The target was a UspA domain-containing protein from Desulfovibrionaceae.

Target sequence: MERILVGIDARNPFWEALDRAMCLGPRIQARVSVLVVFPPGEGSGGEAAGSILRRVESEIAAATATGANVELFVTEGRFGPELIGAARQLKTTLLVATATGWDEQGGERETEDLGRILAGVDCRVELVSPKRGLAPKKDGL

Starting minibinder sequence: DNGYYIELTHIPYDDGSVLVIIELKNKKTGRVKDELSIFVPAGVEMTDEEELALARWFKKIALNK

Predicted starting complex, target first:
């Protein structure tokens, strides 16, 4: 049985990975676990934290209403370590993550975090290529 | 070169999205040591140069596990 884990870094949420996991779960009859990781200590800046959780909960509620098997987990900590620990605890078979630490303009620190995730999990990993935070790219034609 | 090579496979879908599968394979046996998948949503571009750079980076990570 497939078990999907998708992580959302509250400091820099990328919704494309959540979208992919929610779409993929029913297609391969997987249980989908969503982990939202807030920064250590307070966790978030109030309004922004509420907005992130409302969006995640709304998407999960919609998916559950159509019969999807989705669970939500919320924790505080460093994104990479928390995601690796959750993958072990949940016995994840496929980790879906956004390639936020890998782009042509990314720094070594960002690629180091993604590298730690890839090195630290035992399961298959699928990276979702993000938009670059801009309007749709021009066609390049 | 540590006796391994990278193989890339592209699986296009009807909606214009692509799944790229990166496999690290043993040169002698052909067996997969490690793999990474990259999903490219419709309307998102990932250049050949970016794809190759990510594949080379993945090889480095996977060989040092």
């Amino acid at each position: 049985m497939e078990r999907i884990l998708v992580g959302i870094d509250a400091r820099n949420p990328f919704w494309e990975a959540l979208d992919r996991a929610m779409c993929l779960g029913p297609r391969i009859q997987a249980r989908v676990s969503v982990l939202v990781v807030f920064p250590p200590g307070e966790g978030s800046g109030g309004e922004a934290a509420g907005s992130i959780l409302r969006r995640v909960e709304s998407e999960i509620a919609a998916a559950t209403a159509t019969g999807a098997n989705v669970e939500l987990f919320v924790t505080e900590g460093r994104f990479g370590p928390e995601l690796i620990g959750a993958a072990r605890q949940l016995k994840t078979t496929l980790l879906v993550a956004t390639a936020t630490g890998w782009d042509e303009q990314g720094g070594e620190r960002e690629t180091e975090d993604l590298g730690r995730i890839l090195a630290g999990v035992d399961c298959r990993v699928e990276l979702v290529s993000p938009k670059r935070g801009l309007a749709p790219k021009k066609d390049g034609l | 070169d540590n006796g391994y090579y990278i193989e890339l496979t592209h699986i296009p879908y009807d909606d214009g999205s692509v799944l790229v599968i990166i496999e690290l394979k043993n040169k002698k046996t052909g067996r997969v040591k490690d793999e990474l998948s990259i999903f490219v949503p419709a309307g998102v571009e990932m250049t050949d140069e970016e794809e190759l750079a990510l594949a080379r980076w993945f090889k480095k990570i996977a060989l040092n596990k």

All structures and outcomes described here were computed predictions, not laboratory measurements.

## Trial 1: L36, V44 and F58

In the predictions, L36->F, V44->L and F58->T together seemed to diminish affinity greatly relative to the starting design, the first reference. Binder L36, in strand 3, had packed against target V125 and L127, loop residue V44 against target K131, and helix residue F58 had grazed target L118. The variant could not be placed reliably, so the loss could not be traced to particular contacts.

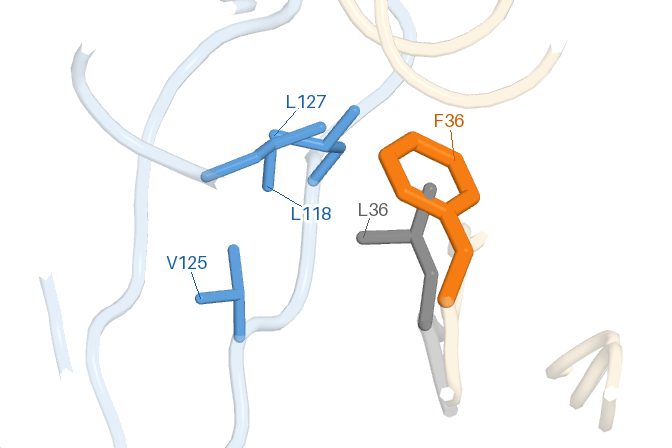
L36->F overlaid on the reference pose, with the old side chain gray, the new one orange and target L118, V125 and L127 blue. In every panel, a dashed line is a polar contact in that particular model; a bond that most other predictions lack is treated as absent in the text.

## Trial 2: L36, P41 and V44

With L36->F, P41->F and V44->S present, the binder's hold was predicted to loosen sharply. F36 still met target V125 and L127. In the binder's loop, position 41 moved from target S129 to E16 and V128, while S44 exchanged packing against target K131 for hydrogen bonds to S129 and the P130 backbone. Binder S37 lost its packing against target E126, but these shifts did not clearly explain so large a loss.

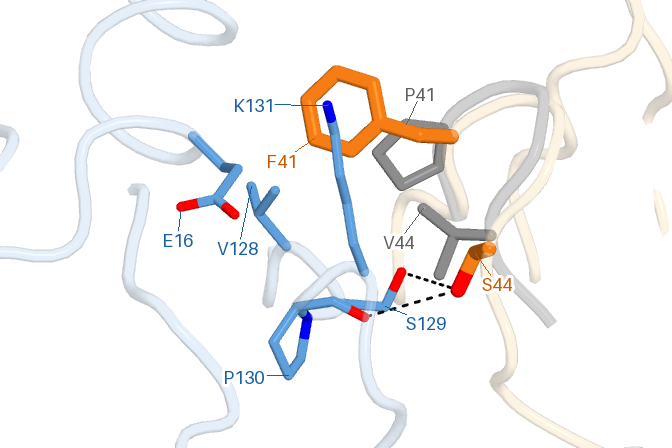
P41->F and V44->S beside target E16, V128, S129, P130 and K131.

## Trial 3: F39, V40 and K65

The F39->Q, V40->L and K65->I variant was compared with the reference, and its predicted binding was judged far worse. In strand 3, F39 had rested against target R20 and E126, and V40 had brushed target S129. Terminal K65 had hydrogen-bonded to the target's L118 backbone. No dependable complex emerged, though losing either the aromatic ring or the lysine could have contributed.

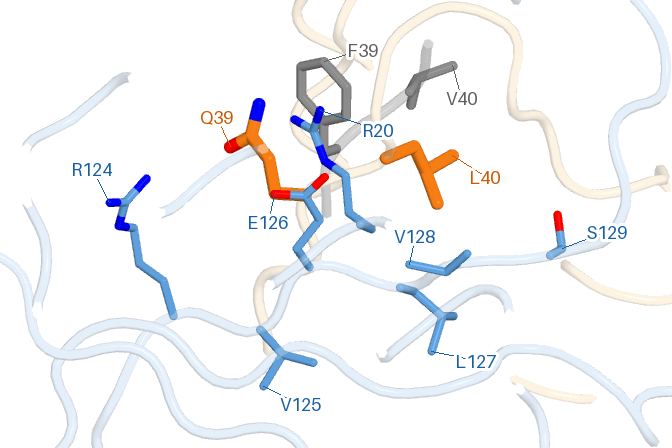
F39->Q and V40->L with target R20 and R124 through S129.

## Trial 4: I38

For I38->L, the predicted outcome was a gain of affinity. Isoleucine at this strand 3 position had scarcely reached target L127, whereas leucine packed against both L127 and S129. Binder F39 also gained contact with target V128, and binder M46 with target S129. Moving the side-chain branch one carbon outward probably improved the fit against the target's strand. This variant became the reference.

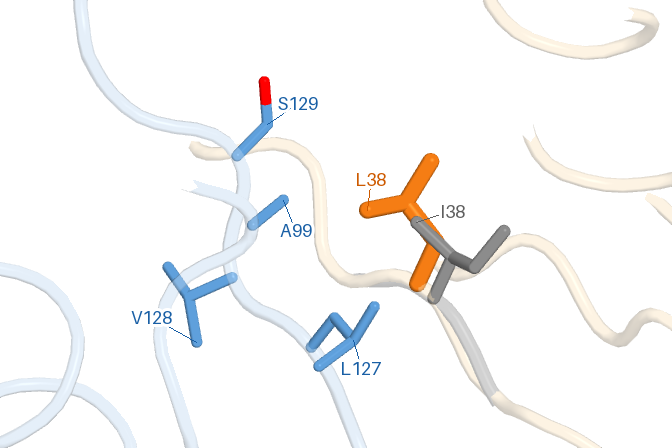
I38->L beside target A99, L127, V128 and S129.

## Trial 5: L19, L38 and L54

Applied to the reference, L19->I, L38->R and L54->F strongly disfavored modelled binding. In strand 2, position 19 largely withdrew from target E126. R38 hydrogen-bonded to target S129 but gave up leucine's packing, while F54 in the helix touched target L127 as well as W102. A charge at the previously nonpolar position 38 was a plausible cause, although it was not tested alone.

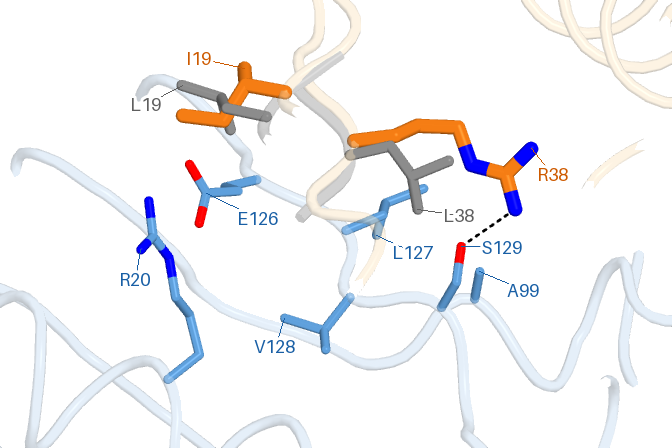
L38->R and L19->I with target R20 and E126 through S129.

## Trial 6: W57

With W57->F, predicted binding held steady versus the reference. The smaller ring on the binder's helix lost target T111 but still covered L114, G115 and L118. An aromatic face against this target helix apparently sufficed without the full indole. The reference kept W57.

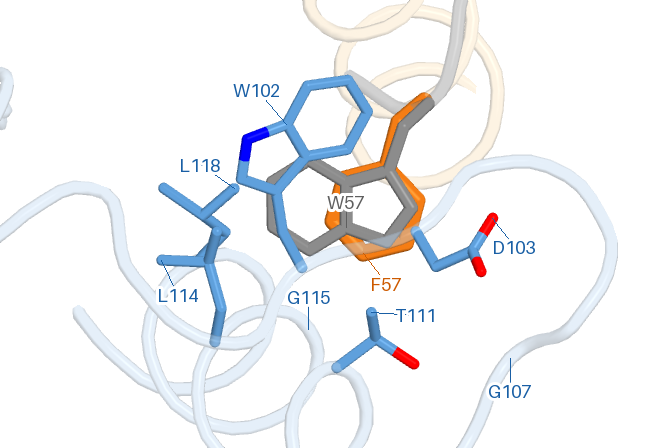
W57->F near target W102, T111, L114, G115 and L118.

## Trial 7: F39

F39->Y seemed to leave computed affinity intact. Tyrosine lost contact with target V128 but preserved the packing against R20 and E126 and the backbone hydrogen bonds to L127 and S129. Its added hydroxyl brought no evident benefit, and the substitution was not adopted.

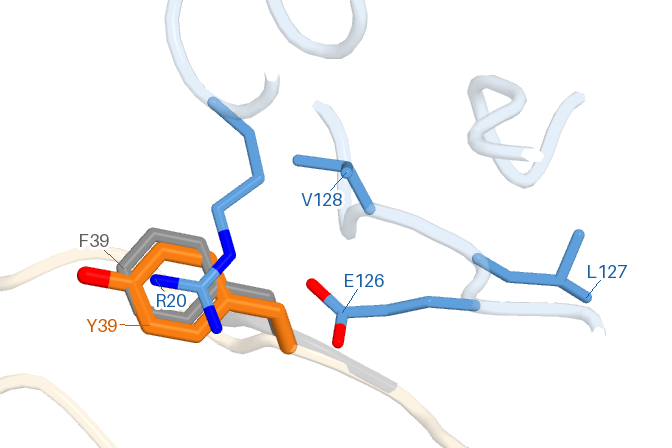
F39->Y with target R20, E126, L127 and V128.

## Trial 8: N2, N26 and L52

Once N2->H, N26->D and L52->D were present, the binder's hold was expected to loosen greatly. None of these positions, in a loop, strand 2 and the helix respectively, had made lasting contact with the target, and the variant's placement was uncertain. Contacts offered no explanation, although the new aspartates may have disturbed the binder's own fold.

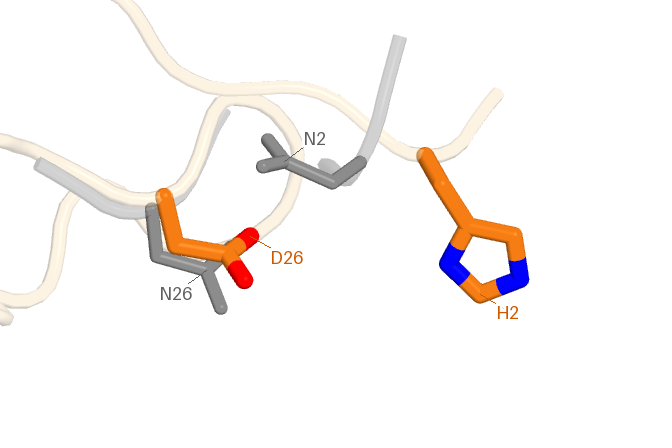
N2->H and N26->D overlaid on the reference pose, with no target residue near enough to draw.

## Trial 9: I22, L38 and E51

Against the reference, the I22->A, L38->I and E51->K variant was judged far worse in predicted binding. The binder sat differently, and position 38 no longer met target L127 or S129. Binder positions 22 (strand 2) and 51 (helix) had no stable target contact before or after. Reversing the earlier leucine substitution probably contributed, and the smaller A22 may have weakened internal packing.

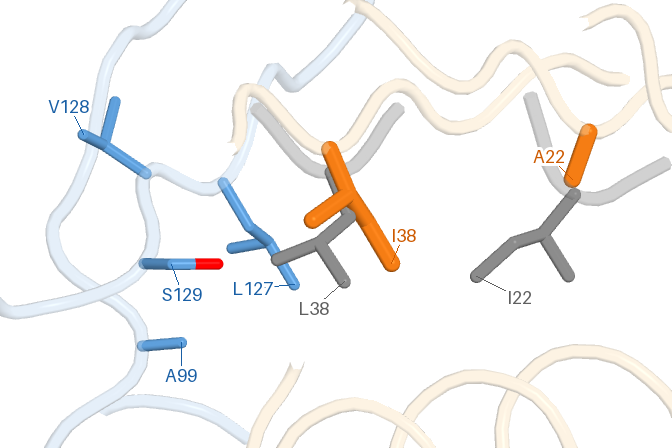
L38->I and I22->A with target A99, L127, V128 and S129.

## Trial 10: P41

For P41->L, the prediction was essentially no change in affinity. The loop proline had lain against target V128 and S129. Leucine reached target E16 and V128 and formed a backbone hydrogen bond with S129, but binder F39 and M46 lost their contacts with target V128 and S129, respectively. Gains and losses may have cancelled, and P41 was retained.

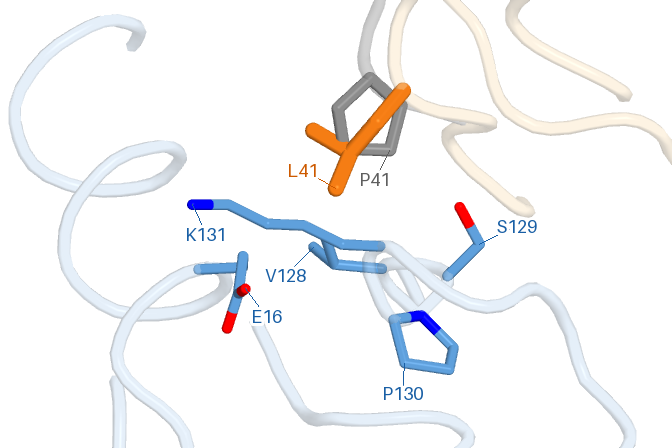
P41->L near target E16 and V128 through K131.

## Trial 11: V44

Introduced into the reference, V44->R was neutral for predicted binding. This loop position traded packing against target K131 for hydrogen bonds to target S129 and the P130 backbone. Binder F39 again lost target V128, and binder M46 lost target S129, possibly offsetting the new polar contacts. V44 stayed.

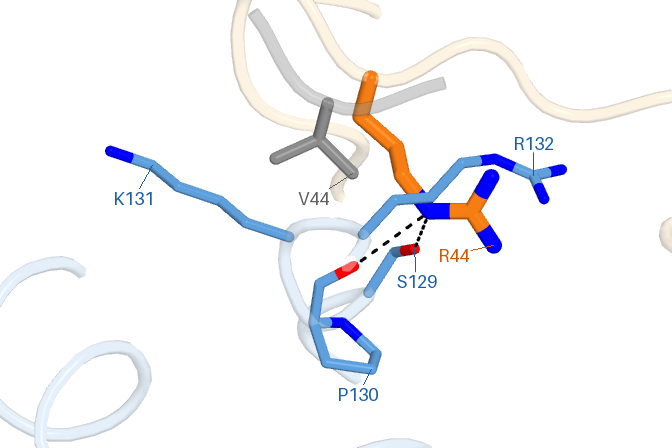
V44->R beside target S129, P130, K131 and R132.

## Trial 12: L19, V40 and E50

With L19->I, V40->A and E50->M, computed binding deteriorated severely versus the reference. L19 had contacted target E126, V40 had grazed target S129, and E50 in the helix had formed a salt bridge with target R132. Uncharged methionine could not preserve that pairing, but without a reliable bound arrangement the cause remained unresolved.

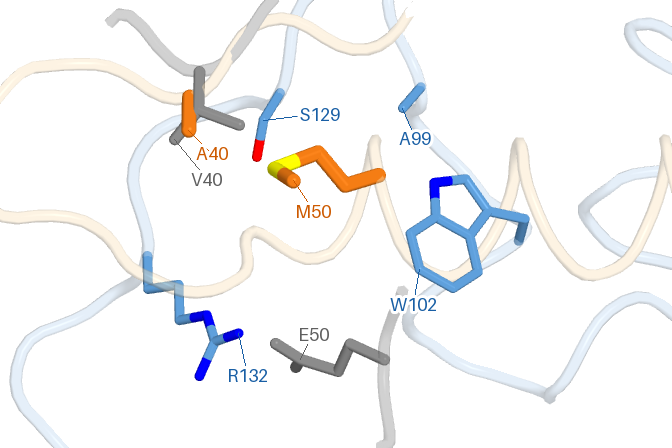
E50->M and V40->A overlaid on the reference pose, with target A99, W102, S129 and R132.

## Trial 13: R31, F39 and M46

Together, R31->K, F39->Y and M46->Y appeared to preserve predicted affinity. Y39 kept all the phenylalanine's contacts, again suggesting that either ring suited this site. In the binder's loops, position 31 remained unengaged, while Y46 only skimmed target W102 and S129, where methionine had packed against S129. None was carried forward.

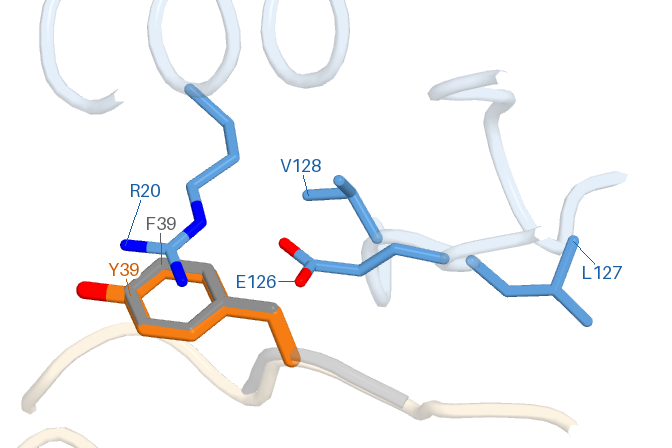
F39->Y beside target R20, E126, L127 and V128.

## Trial 14: F39

With F39->L in place, the binder's hold was predicted to loosen. Leucine maintained the backbone hydrogen bonds and still met target R20 and E126, but not V128. Binder M46 lost target S129, while binder L36 gained target L118. Because tyrosine had also lost the V128 contact without penalty, the likelier cause was the absence of a flat ring against the target's long arginine and glutamate side chains.

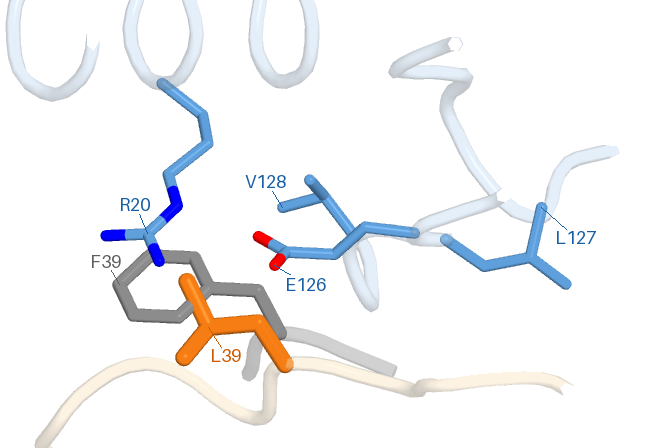
F39->L with target R20, E126, L127 and V128.

## Trial 15: E50

The E50->D variant was judged equivalent to the reference in modelled binding. The shorter acid gave up the salt bridge to target R132 and made only glancing contact with target W102, L134, A135 and P136. Binder M46 also lost target S129. The salt bridge therefore appeared dispensable, though the reference was unchanged.

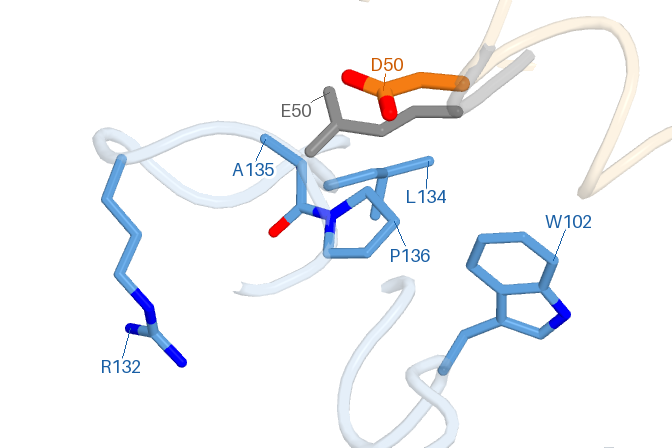
E50->D near target W102, R132, L134, A135 and P136.

## Trial 16: A53

For A53->M, the predicted outcome was no appreciable change in affinity. Both residues at this helix position leaned on target W102. The longer side chain found no additional partner, and binder M46 lost target S129, so the extra bulk seemed merely tolerated. A53 was kept.

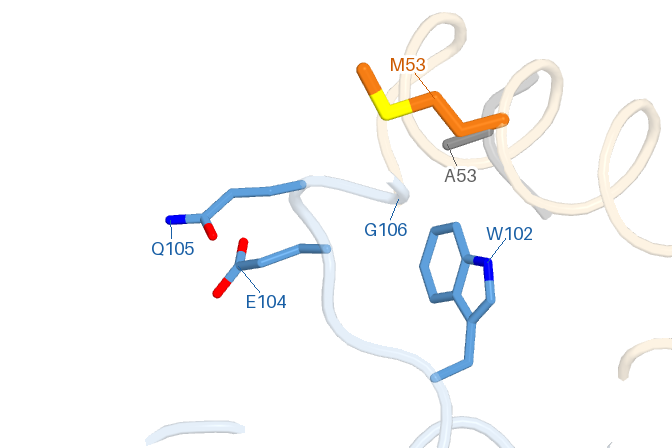
A53->M with target W102, E104, Q105 and G106.

## Trial 17: D1, L38 and R56

Applied to the reference, D1->L, L38->I and R56->D disfavored predicted binding. I38 kept target L127 but lost S129, and binder M46 and W57 lost target S129 and T111, respectively. Neither the binder's first residue nor helix position 56 engaged the target steadily. The result agreed with the preference for leucine in trial 4, although the accompanying charge changes may also have mattered.

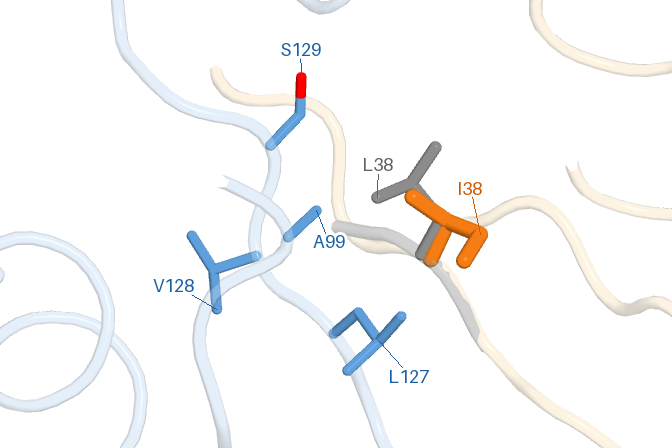
L38->I beside target A99, L127, V128 and S129.

## Trial 18: P41, L54 and W57

With P41->T, L54->I and W57->L, modelled binding deteriorated steeply versus the reference. P41 had contacted target V128 and S129, L54 target W102, and W57 the target surface from T111 to L118. The variant found no convincing position on the target. Unlike phenylalanine, L57 offered no aromatic face, and beta-branched I54 may have suited the helix less well, but neither effect was isolated.

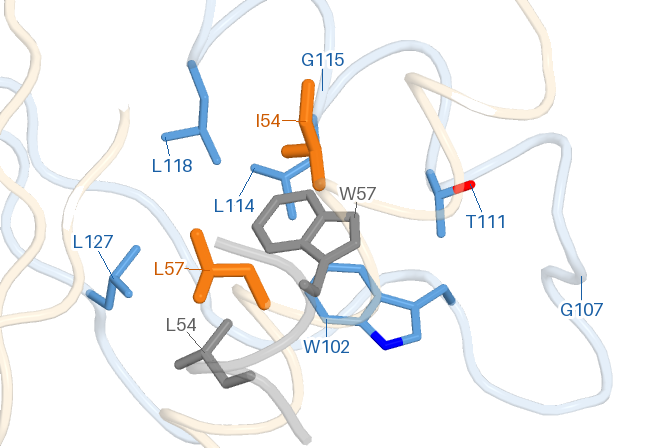
W57->L and L54->I with target W102, T111, L114, G115 and L118.

## Trial 19: G3, M46 and E50

G3->K, M46->Y and E50->D together seemed to enhance predicted affinity. Y46 and D50 both packed against target L134, replacing their predecessors' contacts with target S129 and R132. Binder L38 gained target V128 and L134, while binder W57 lost target T111 and G115. Loop residue K3 made no persistent contact.

Gathering these side chains around the target's nonpolar L134 may have produced the gain. No single substitution could be credited, since E50->D had been neutral alone, M46->Y had appeared in a neutral combination, and G3->K was never tested separately. This variant became the reference.

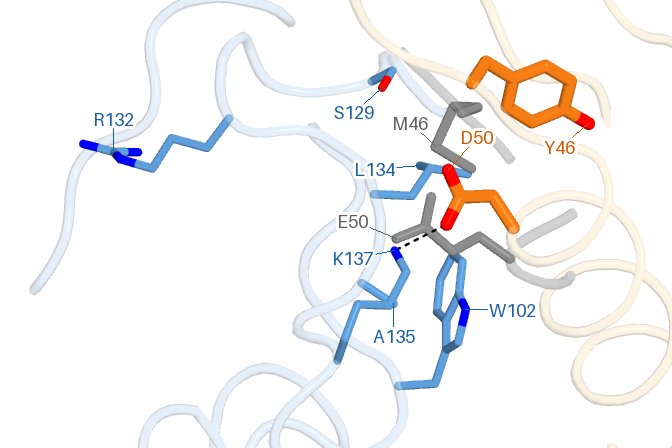
E50->D and M46->Y with target W102, S129, R132 and L134.

## Final design and target preferences

The design with the best predicted binding differed from the start by G3->K, I38->L, M46->Y and E50->D, and its interface was modelled with confidence.

Final sequence: DNKYYIELTHIPYDDGSVLVIIELKNKKTGRVKDELSLFVPAGVEYTDEDELALARWFKKIALNK

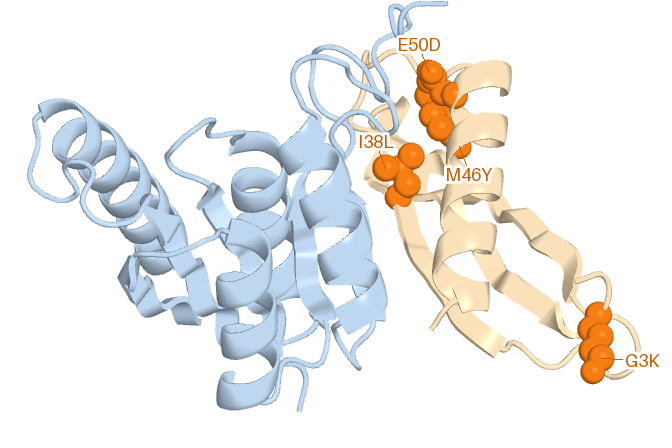
The final complex, with the target pale blue, the binder pale orange and side chains that differ from the start as orange spheres.

The predictions favored a binder strand paired with the target's strand, through backbone hydrogen bonds from binder S37 and F39 to target V125, L127 and S129. Along it, they preferred leucine to isoleucine at position 38 and an aromatic residue, phenylalanine or tyrosine, at 39. Binder L19 and L36 supplied flanking contacts, though neither was varied alone.

On the binder's helix, the favored design set nonpolar L54, W57 and I61 against the patch formed by target W102, L114, L118 and A119, with phenylalanine acceptable at 57. Binder K65 hydrogen-bonded to the target's L118 backbone, and binder Y46 and D50 joined L38 around target L134. Binder positions 41, 44 and 53 tolerated the single substitutions tried, without benefit.

The predictions most directly argued against isoleucine at 38 and leucine at 39. Evidence against arginine at 38, glutamine at 39 and leucine at 57 came only from combined substitutions. Positions away from the interface also called for care, since one set of changes there was enough to cause a large predicted loss of binding.